# Minibinder variants against a response regulator transcription factor

The target was a response regulator transcription factor from Alphaproteobacteria.

Target sequence: MVTVLLVDDHPLFLDGFAAMLRHHRPDWRLRTATSGAAAVAMLADGERPDLAIIDIQLPDADGFDAARVIGQMAPLVSRVIISGREDGAARLRSRDCGASGFIAKAWSPERIVEALEAVLAGDAAFDPPAGALAGETITARQLEVLTLLADGHSNKAIERHMNIAPRTVRAHLTEIFHLLEADGRVQAILKARQLGLIG

Starting binder sequence: SMTLEELKELEAELMDEILTLAEQIMTLRRLKKRIEEEGGGGAGKEEIKEIEEEIEELTKKLVAVAARYWRTRRKIREMQ

The two are predicted to dock like this:
């Protein structure tokens, strides 16, 4: 019996997910928690689902940080981050927090179930880009900066969006340009799009 | 205000406390189960109630420590 824990506080999504799972995998059992605190309490009670699906936006936690706690309390529970938005920064942060996969709420039921099955089989379920950068992997923070650059934001706008100091923005840009072998922001954006790092 | 290094130390301490509290709760739940299996009809009811009250108190503490851990993580992100 496969047991899935869904950590999400959106009532209509919880209902829709339950209906989807009953239709595609009636042999799976669904448990729900509406906050990071509720999920932690369930694990403290001794519950050990095979898979936890954790929404990025929880009422009491960033979902990536909730996933870190779940992973430490219950290392054998596979974790998948679910997001209302499909973006590369969230995908990278999912990997950094120790999750085995990332899914979007907007995906078809078939695609979601396929990803969950892959994670339960021991595979990672992160969609492309699969390509490695020369010598280093771009971080989630670097991808956030790069996405804002590609949207046309100035360094000052990036400082405000990410709530970070000007020197931190410059350090990120220096590392991004080095990783992409780019001489400046225009070349960095073009190379990032060629590599599939941004849309 | 705390430095990034001090925040990372606090993060680790809070995670350790989360794990300690989780283990204490699990120990009490195993004890409760044993009492229920050996004599739960009558003799163990008061003991079970006391255990349940302690579990509730520890769970409140666990939730509070987890919330503090999440706030600490947020501060670390803001500094990076």
């Amino acid at each position: 019996m496969v047991t899935v824990l869904l950590v999400d506080d959106h009532p209509l999504f919880l209902d829709g997910f339950a209906a989807m799972l009953r239709h595609h995998r009636p042999d799976w059992r669904l448990r729900t928690a509406t906050s990071g605190a509720a999920a932690v309490a369930m694990l403290a009670d001794g519950e050990r689902p095979d898979l936890a699906i954790i929404d990025i936006q929880l009422p009491d936690a960033d979902g990536f940080d909730a996933a870190r706690v779940i992973g430490q309390m219950a290392p054998l529970v596979s974790r998948v981050i679910i997001s209302g938005r499909e973006d590369g920064a969230a995908r990278l942060r999912s990997r950094d927090c120790g999750a085995s996969g990332f899914i979007a709420k907007a995906w078809s039921p078939e695609r979601i179930v396929e990803a969950l099955e892959a994670v339960l089989a021991g595979d990672a379920a992160f969609d492309p880009p699969a390509g490695a950068l020369a010598g280093e992997t771009i971080t989630a923070r670097q991808l956030e900066v790069l996405t804002l650059l590609a949207d046309g934001h100035s360094n000052k706008a990036i400082e405000r969006h990410m709530n970070i100091a000007p020197r931190t923005v410059r350090a990120h840009l220096t590392e991004i340009f080095h990783l992409l072998e780019a001489d400046g922001r225009v070349q960095a954006i073009l190379k990032a799009r060629q590599l599939g790092l941004i849309g | 205000s705390m430095t990034l290094e001090e925040l990372k130390e606090l993060e680790a301490e809070l995670m350790d406390e989360i794990l300690t509290l989780a283990e204490q709760i699990m120990t009490l739940r195993r004890l409760k189960k044993r009492i229920e299996e050996e004599g739960g009809g009558g003799a163990g009811k008061e003991e079970i109630k006391e255990i349940e009250e302690e579990i509730e108190e520890l769970t409140k503490k666990l939730v509070a420590v987890a919330a503090r851990y999440w706030r600490t993580r947020r501060k670390i992100r803001e500094m990076q």

All structures and binding outcomes described here were computed, not measured.

## Candidate 1: A22R/R73L

With A22R/R73L, predicted binding was greatly reduced relative to the starting design, which remained the current lead. On binder helix 1, A22 had only grazed target M73, whereas R22 rested against it and hydrogen-bonded to its backbone. On helix 2, L73 still touched target D65 but lost arginine's salt bridge to it. Placing a charge beside the nonpolar methionine may have been costly, although neither mutation was tested alone.

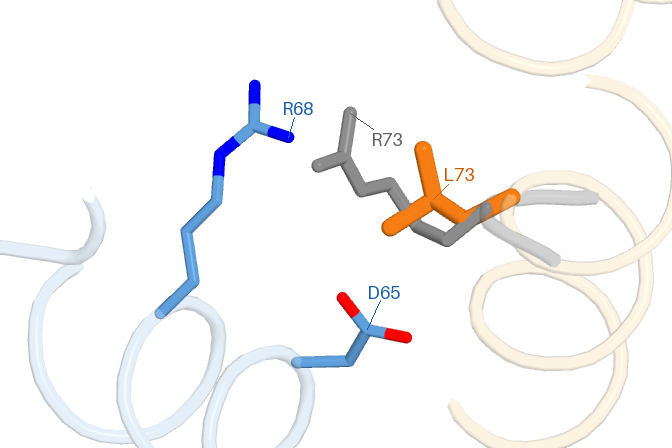
R73L near target D65 and R68, with the old side chain in gray, the new one in orange and target residues in blue. In every panel, a dashed line is a polar contact in that particular model; the discussion ignores those that don't recur across predictions.

## Candidate 2: R77K

R77K, on helix 2, reduced predicted binding and was dropped. Lysine kept the salt bridges to target D62 and D65 and stayed near the like-charged target R93, but it no longer packed against D62. This suggested that arginine's broad, flat guanidinium group contributed shape as well as charge.

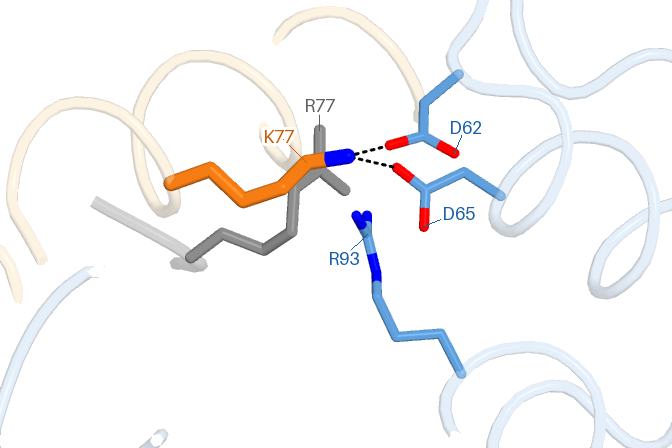
R77K with target D62, D65 and R93.

## Candidate 3: I18W

Predicted binding was sharply reduced by I18W, so the current lead stood. On helix 1, I18 had nestled against the nonpolar target residues V69 and M73. The variant could not be placed reliably on the target; tryptophan was plausibly too bulky for the space.

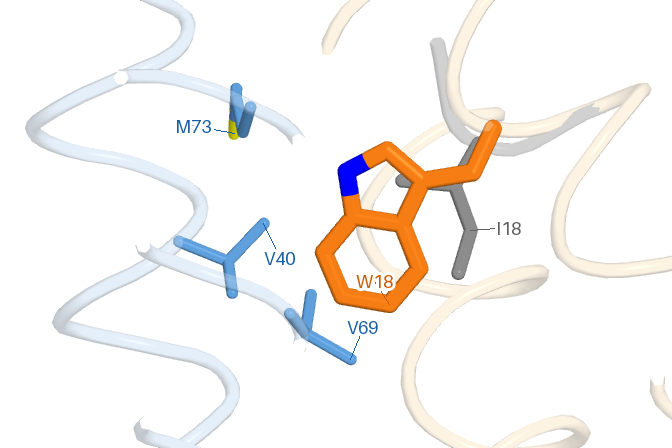
I18W with target V40, V69 and M73.

## Candidate 4: A67L

A67L improved predicted binding, and this candidate became the current lead. Alanine at this helix 2 position had made no lasting contact, while leucine reached target D60. The longer side chain probably helped by extending the packed surface, since leucine cannot pair with aspartate's charge.

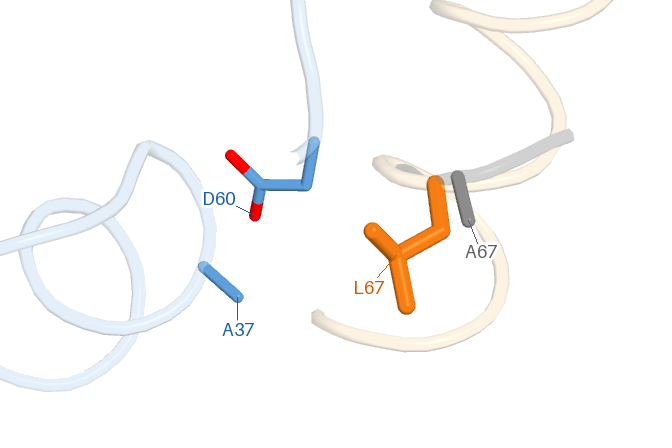
A67L with target A37 and D60.

## Candidate 5: E13I/R73A

E13I/R73A left predicted binding essentially unchanged and was not kept. Binder position 13, on helix 1, had no consistent target contact with either side chain. Binder A73 only brushed target D65, giving up the salt bridge but also removing a positive charge near target R68. The lost attraction and relieved repulsion may have roughly cancelled.

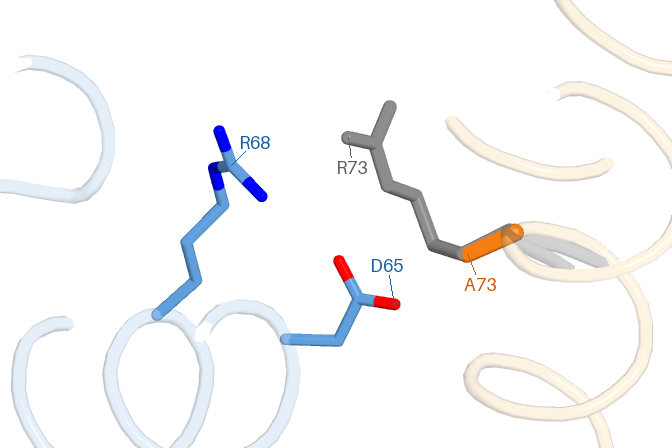
R73A with target D65 and R68.

## Candidate 6: V63D/W70Y

For V63D/W70Y, predicted binding was greatly reduced, and both helix 2 mutations were discarded. Binder W70 had covered target G36, A37, V40, D60, A61, D65, A66 and V69, and hydrogen-bonded to the D65 backbone. Binder V63 had lightly touched target A37, V40 and A41. No dependable binding arrangement emerged for the variant. The smaller ring, the new charge beside a nonpolar patch, or both could have been responsible.

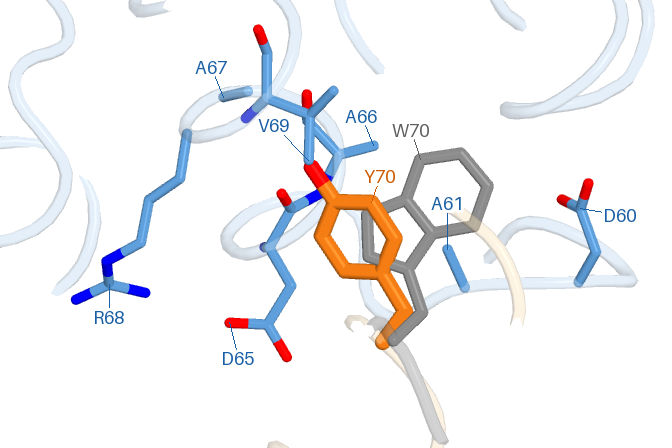
W70Y laid onto the earlier design's pose, with target residues including D60, A61, D65 and V69.

## Candidate 7: I18M/W70K

I18M/W70K strongly reduced predicted binding and was set aside. In the current lead, binder I18 and W70 both touched target V69; the variant's placement was too uncertain to assign contacts. Exchanging a broad indole ring for a thin, charged chain seemed the likelier cause, though the methionine could also have contributed.

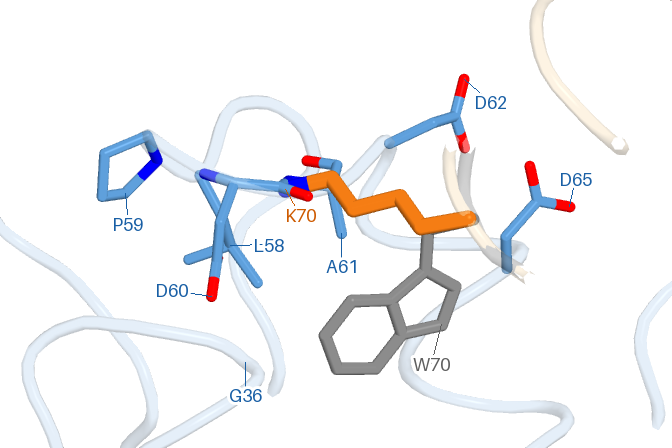
W70K laid onto the earlier design's pose, with target residues including G36, D60, D62 and D65.

## Candidate 8: R29Y/T59Y

After R29Y/T59Y, predicted binding was greatly reduced, and the current lead was retained. On helix 1, R29 had formed a salt bridge with target D45 and hydrogen bonds to the backbone of target A44 and D45. On helix 2, T59 had sat against target A41 and A44. The variant had no trustworthy modelled fit, perhaps because tyrosine rings crowded a region where the chains approached closely.

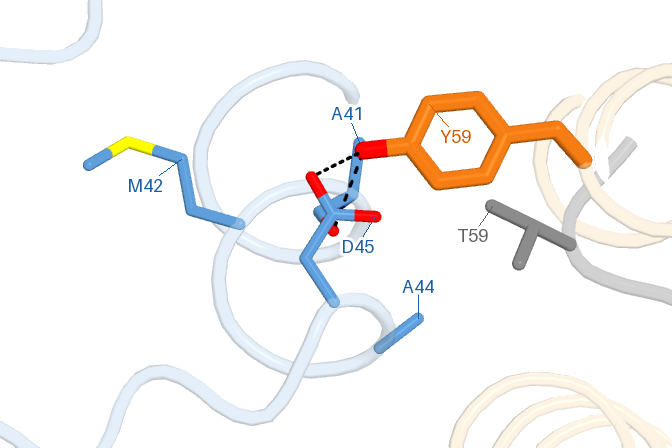
T59Y with target A41, M42, A44 and D45.

## Candidate 9: I25P/R29H

With I25P/R29H, predicted binding was improved, and both helix 1 mutations entered the current lead. P25 touched target A44, as isoleucine had. H29 lost the salt bridge to target D45 but kept a hydrogen bond to its backbone and lay against target D45 and G46.

Elsewhere, binder M26 met target R48 and binder V63 settled against target V40, while binder M15 and L62 lost their contacts with target V69 and V40, respectively. Proline usually strains a helix, so a small shift in seating was conceivable, but the contacts did not clearly explain the gain or show which mutation supplied it.

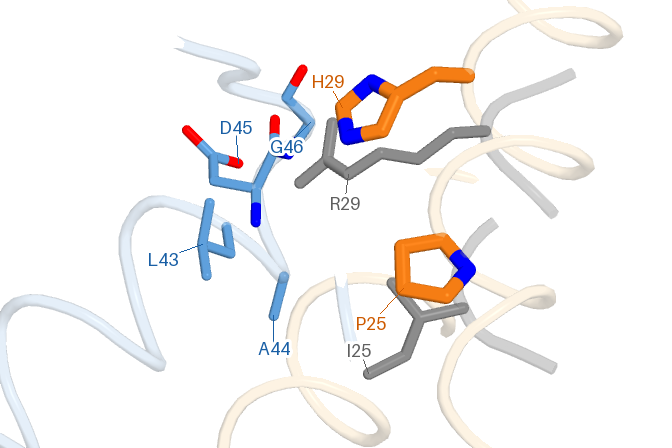
I25P and R29H with target L43, A44, D45 and G46.

## Candidate 10: W70M

Predicted binding was reduced by W70M, which was not carried forward. Methionine still touched target A61, D65 and A66, but lost target G36, A37, V40, D60 and V69, along with the backbone hydrogen bond. Binder P25 also parted from target A44. New contacts from binder M15 and I18, around target R68 and Q72, apparently could not replace the indole's breadth and hydrogen-bond donor.

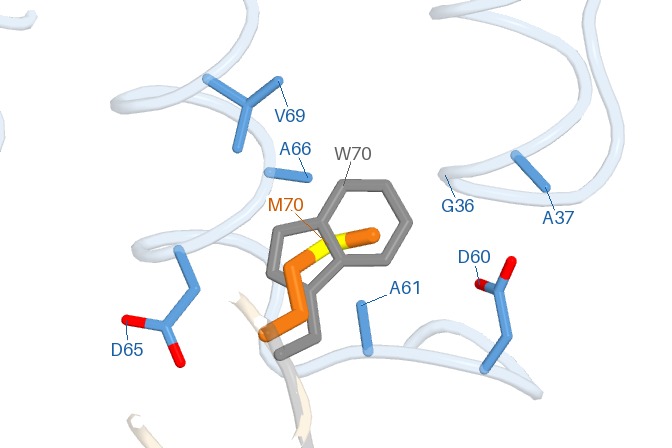
W70M with target G36, A37, D60, A61, D65, A66 and V69.

## Candidate 11: T59W/L67K

T59W/L67K sharply reduced predicted binding, leaving the current lead in place. Binder T59 had fitted against target A41 and A44, and binder L67 against target D60. The variant's orientation was unresolved. Lysine could in principle pair with that aspartate, but excess bulk at position 59 or the loss of leucine's packing may have outweighed any attraction.

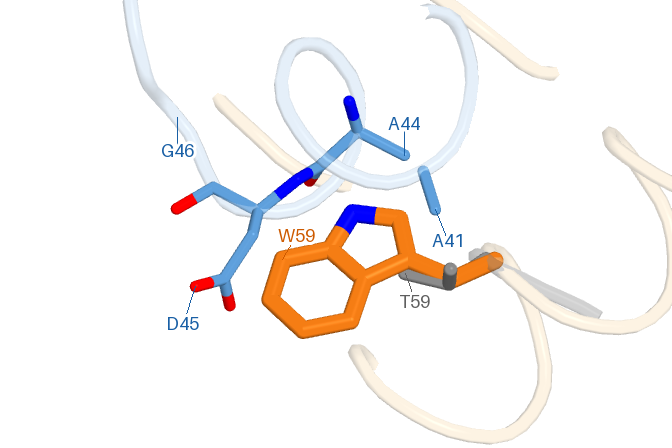
T59W laid onto the earlier design's pose, with target A41, A44, D45 and G46.

## Candidate 12: L67Y

With L67Y, predicted binding was about the same, so leucine stayed. Tyrosine kept the contact with target D60, added a hydrogen bond to it and reached target A37. Binder M15 and I18 gained contacts around target R68 and Q72, while binder V63 lost target A41. The new hydrogen bond may only have repaid the cost of drawing polar groups out of water.

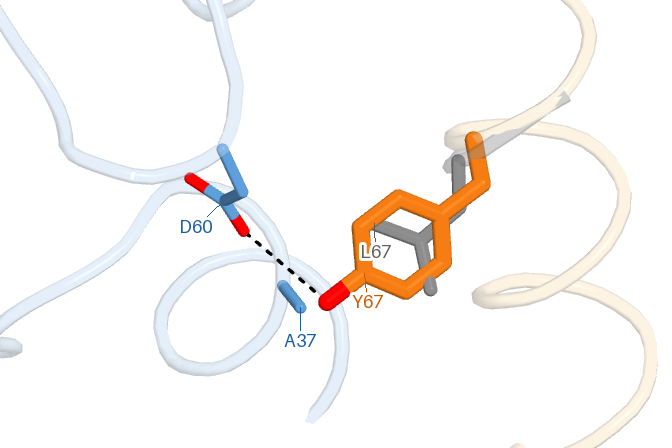
L67Y with target A37 and D60.

## Candidate 13: A22F/P25I

Predicted binding was improved by A22F/P25I, which became the current lead. Binder A22 had touched only target M73, whereas F22 spanned target L43, A44 and M73. The restored I25 stayed against target A44. Binder M15 regained target V69, and binder I18 and L19 met target M73. In exchange, binder M26 left target R48, binder V63 left target V40, and binder H29 lost its hydrogen bond to the target D45 backbone.

The aromatic ring plausibly suited this nonpolar patch, and removing proline may have steadied helix 1; the two effects were not separated.

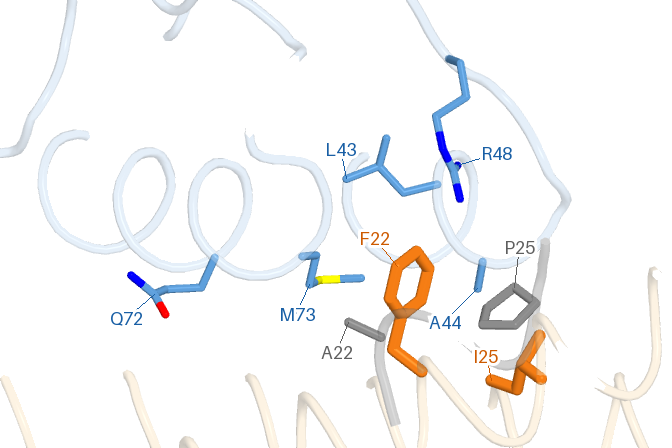
A22F and P25I with target L43, A44, R48, Q72 and M73.

## Candidate 14: L19I/R73V

L19I/R73V left predicted binding effectively unchanged and was not adopted. On helix 1, I19 kept target Q72 but lost target M73. Binder V73 touched target D65 without a salt bridge and brought no charge near target R68. Binder V63 gained target A41, while binder R77 stopped packing against target D62. As in candidate 5, the salt bridge from position 73 appeared to offer little net benefit.

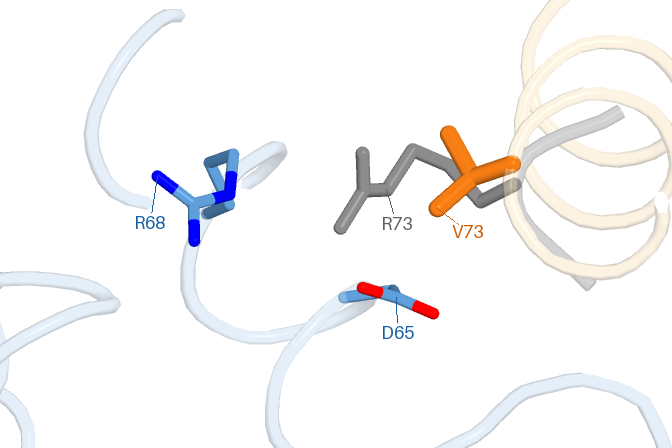
R73V with target D65 and R68.

## Candidate 15: L62K/Y69D

For L62K/Y69D, predicted binding was greatly reduced, and neither mutation was kept. On helix 2, L62 had rested on target V40 and Y69 on target V69. No reliable complex was obtained for the variant. Each mutation put a charge where a nonpolar surface had covered a valine, which probably disrupted hydrophobic packing.

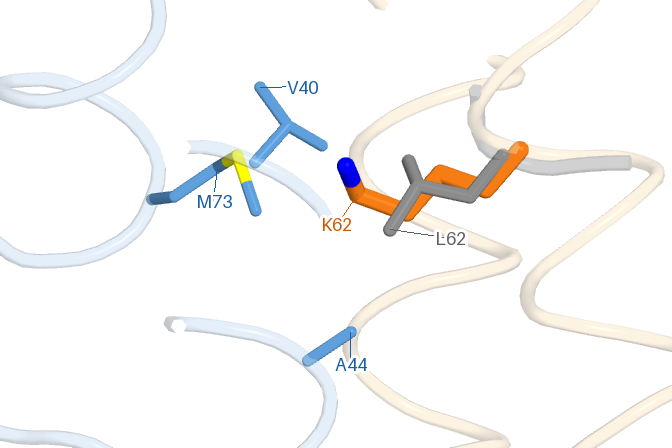
L62K laid onto the earlier design's pose, with target V40, A44 and M73.

## Final design: A22F/R29H/A67L

Candidate 13 was the best overall, differing from the start by A22F/R29H/A67L. Its predicted binding was greatly improved over the starting design, and its interface was modelled with confidence.

Final binder sequence: SMTLEELKELEAELMDEILTLFEQIMTLHRLKKRIEEEGGGGAGKEEIKEIEEEIEELTKKLVAVALRYWRTRRKIREMQ

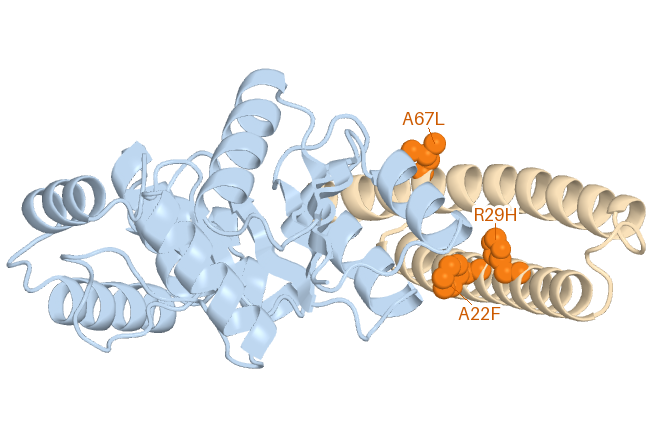
The whole final complex, with the target in pale blue, the binder in pale orange and the side chains changed from the start as orange spheres.

## What the predictions favored

The predictions favored a largely nonpolar interface centred on binder W70, whose broad ring also hydrogen-bonded to the target D65 backbone. Around it, binder M15, I18, L19 and Y69 covered the target patch of V69, Q72 and M73, and binder L62 covered target V40. The best design extended this surface with an aromatic F22 over target L43 and A44, and kept modest side chains, I25 and T59, beside A44.

Near the target's acidic residues, leucine or tyrosine suited binder position 67, arginine outperformed lysine at 77, and histidine at 29 offered packing and a backbone hydrogen bond. Binder position 73, near opposing target charges, appeared to tolerate small neutral residues.

The predictions argued against replacing W70 or putting tryptophan at 18. On the less direct evidence of paired mutations, they also argued against large aromatics at 59 and charges at 22, 62, 63 or 69, where the binder faced nonpolar target surface.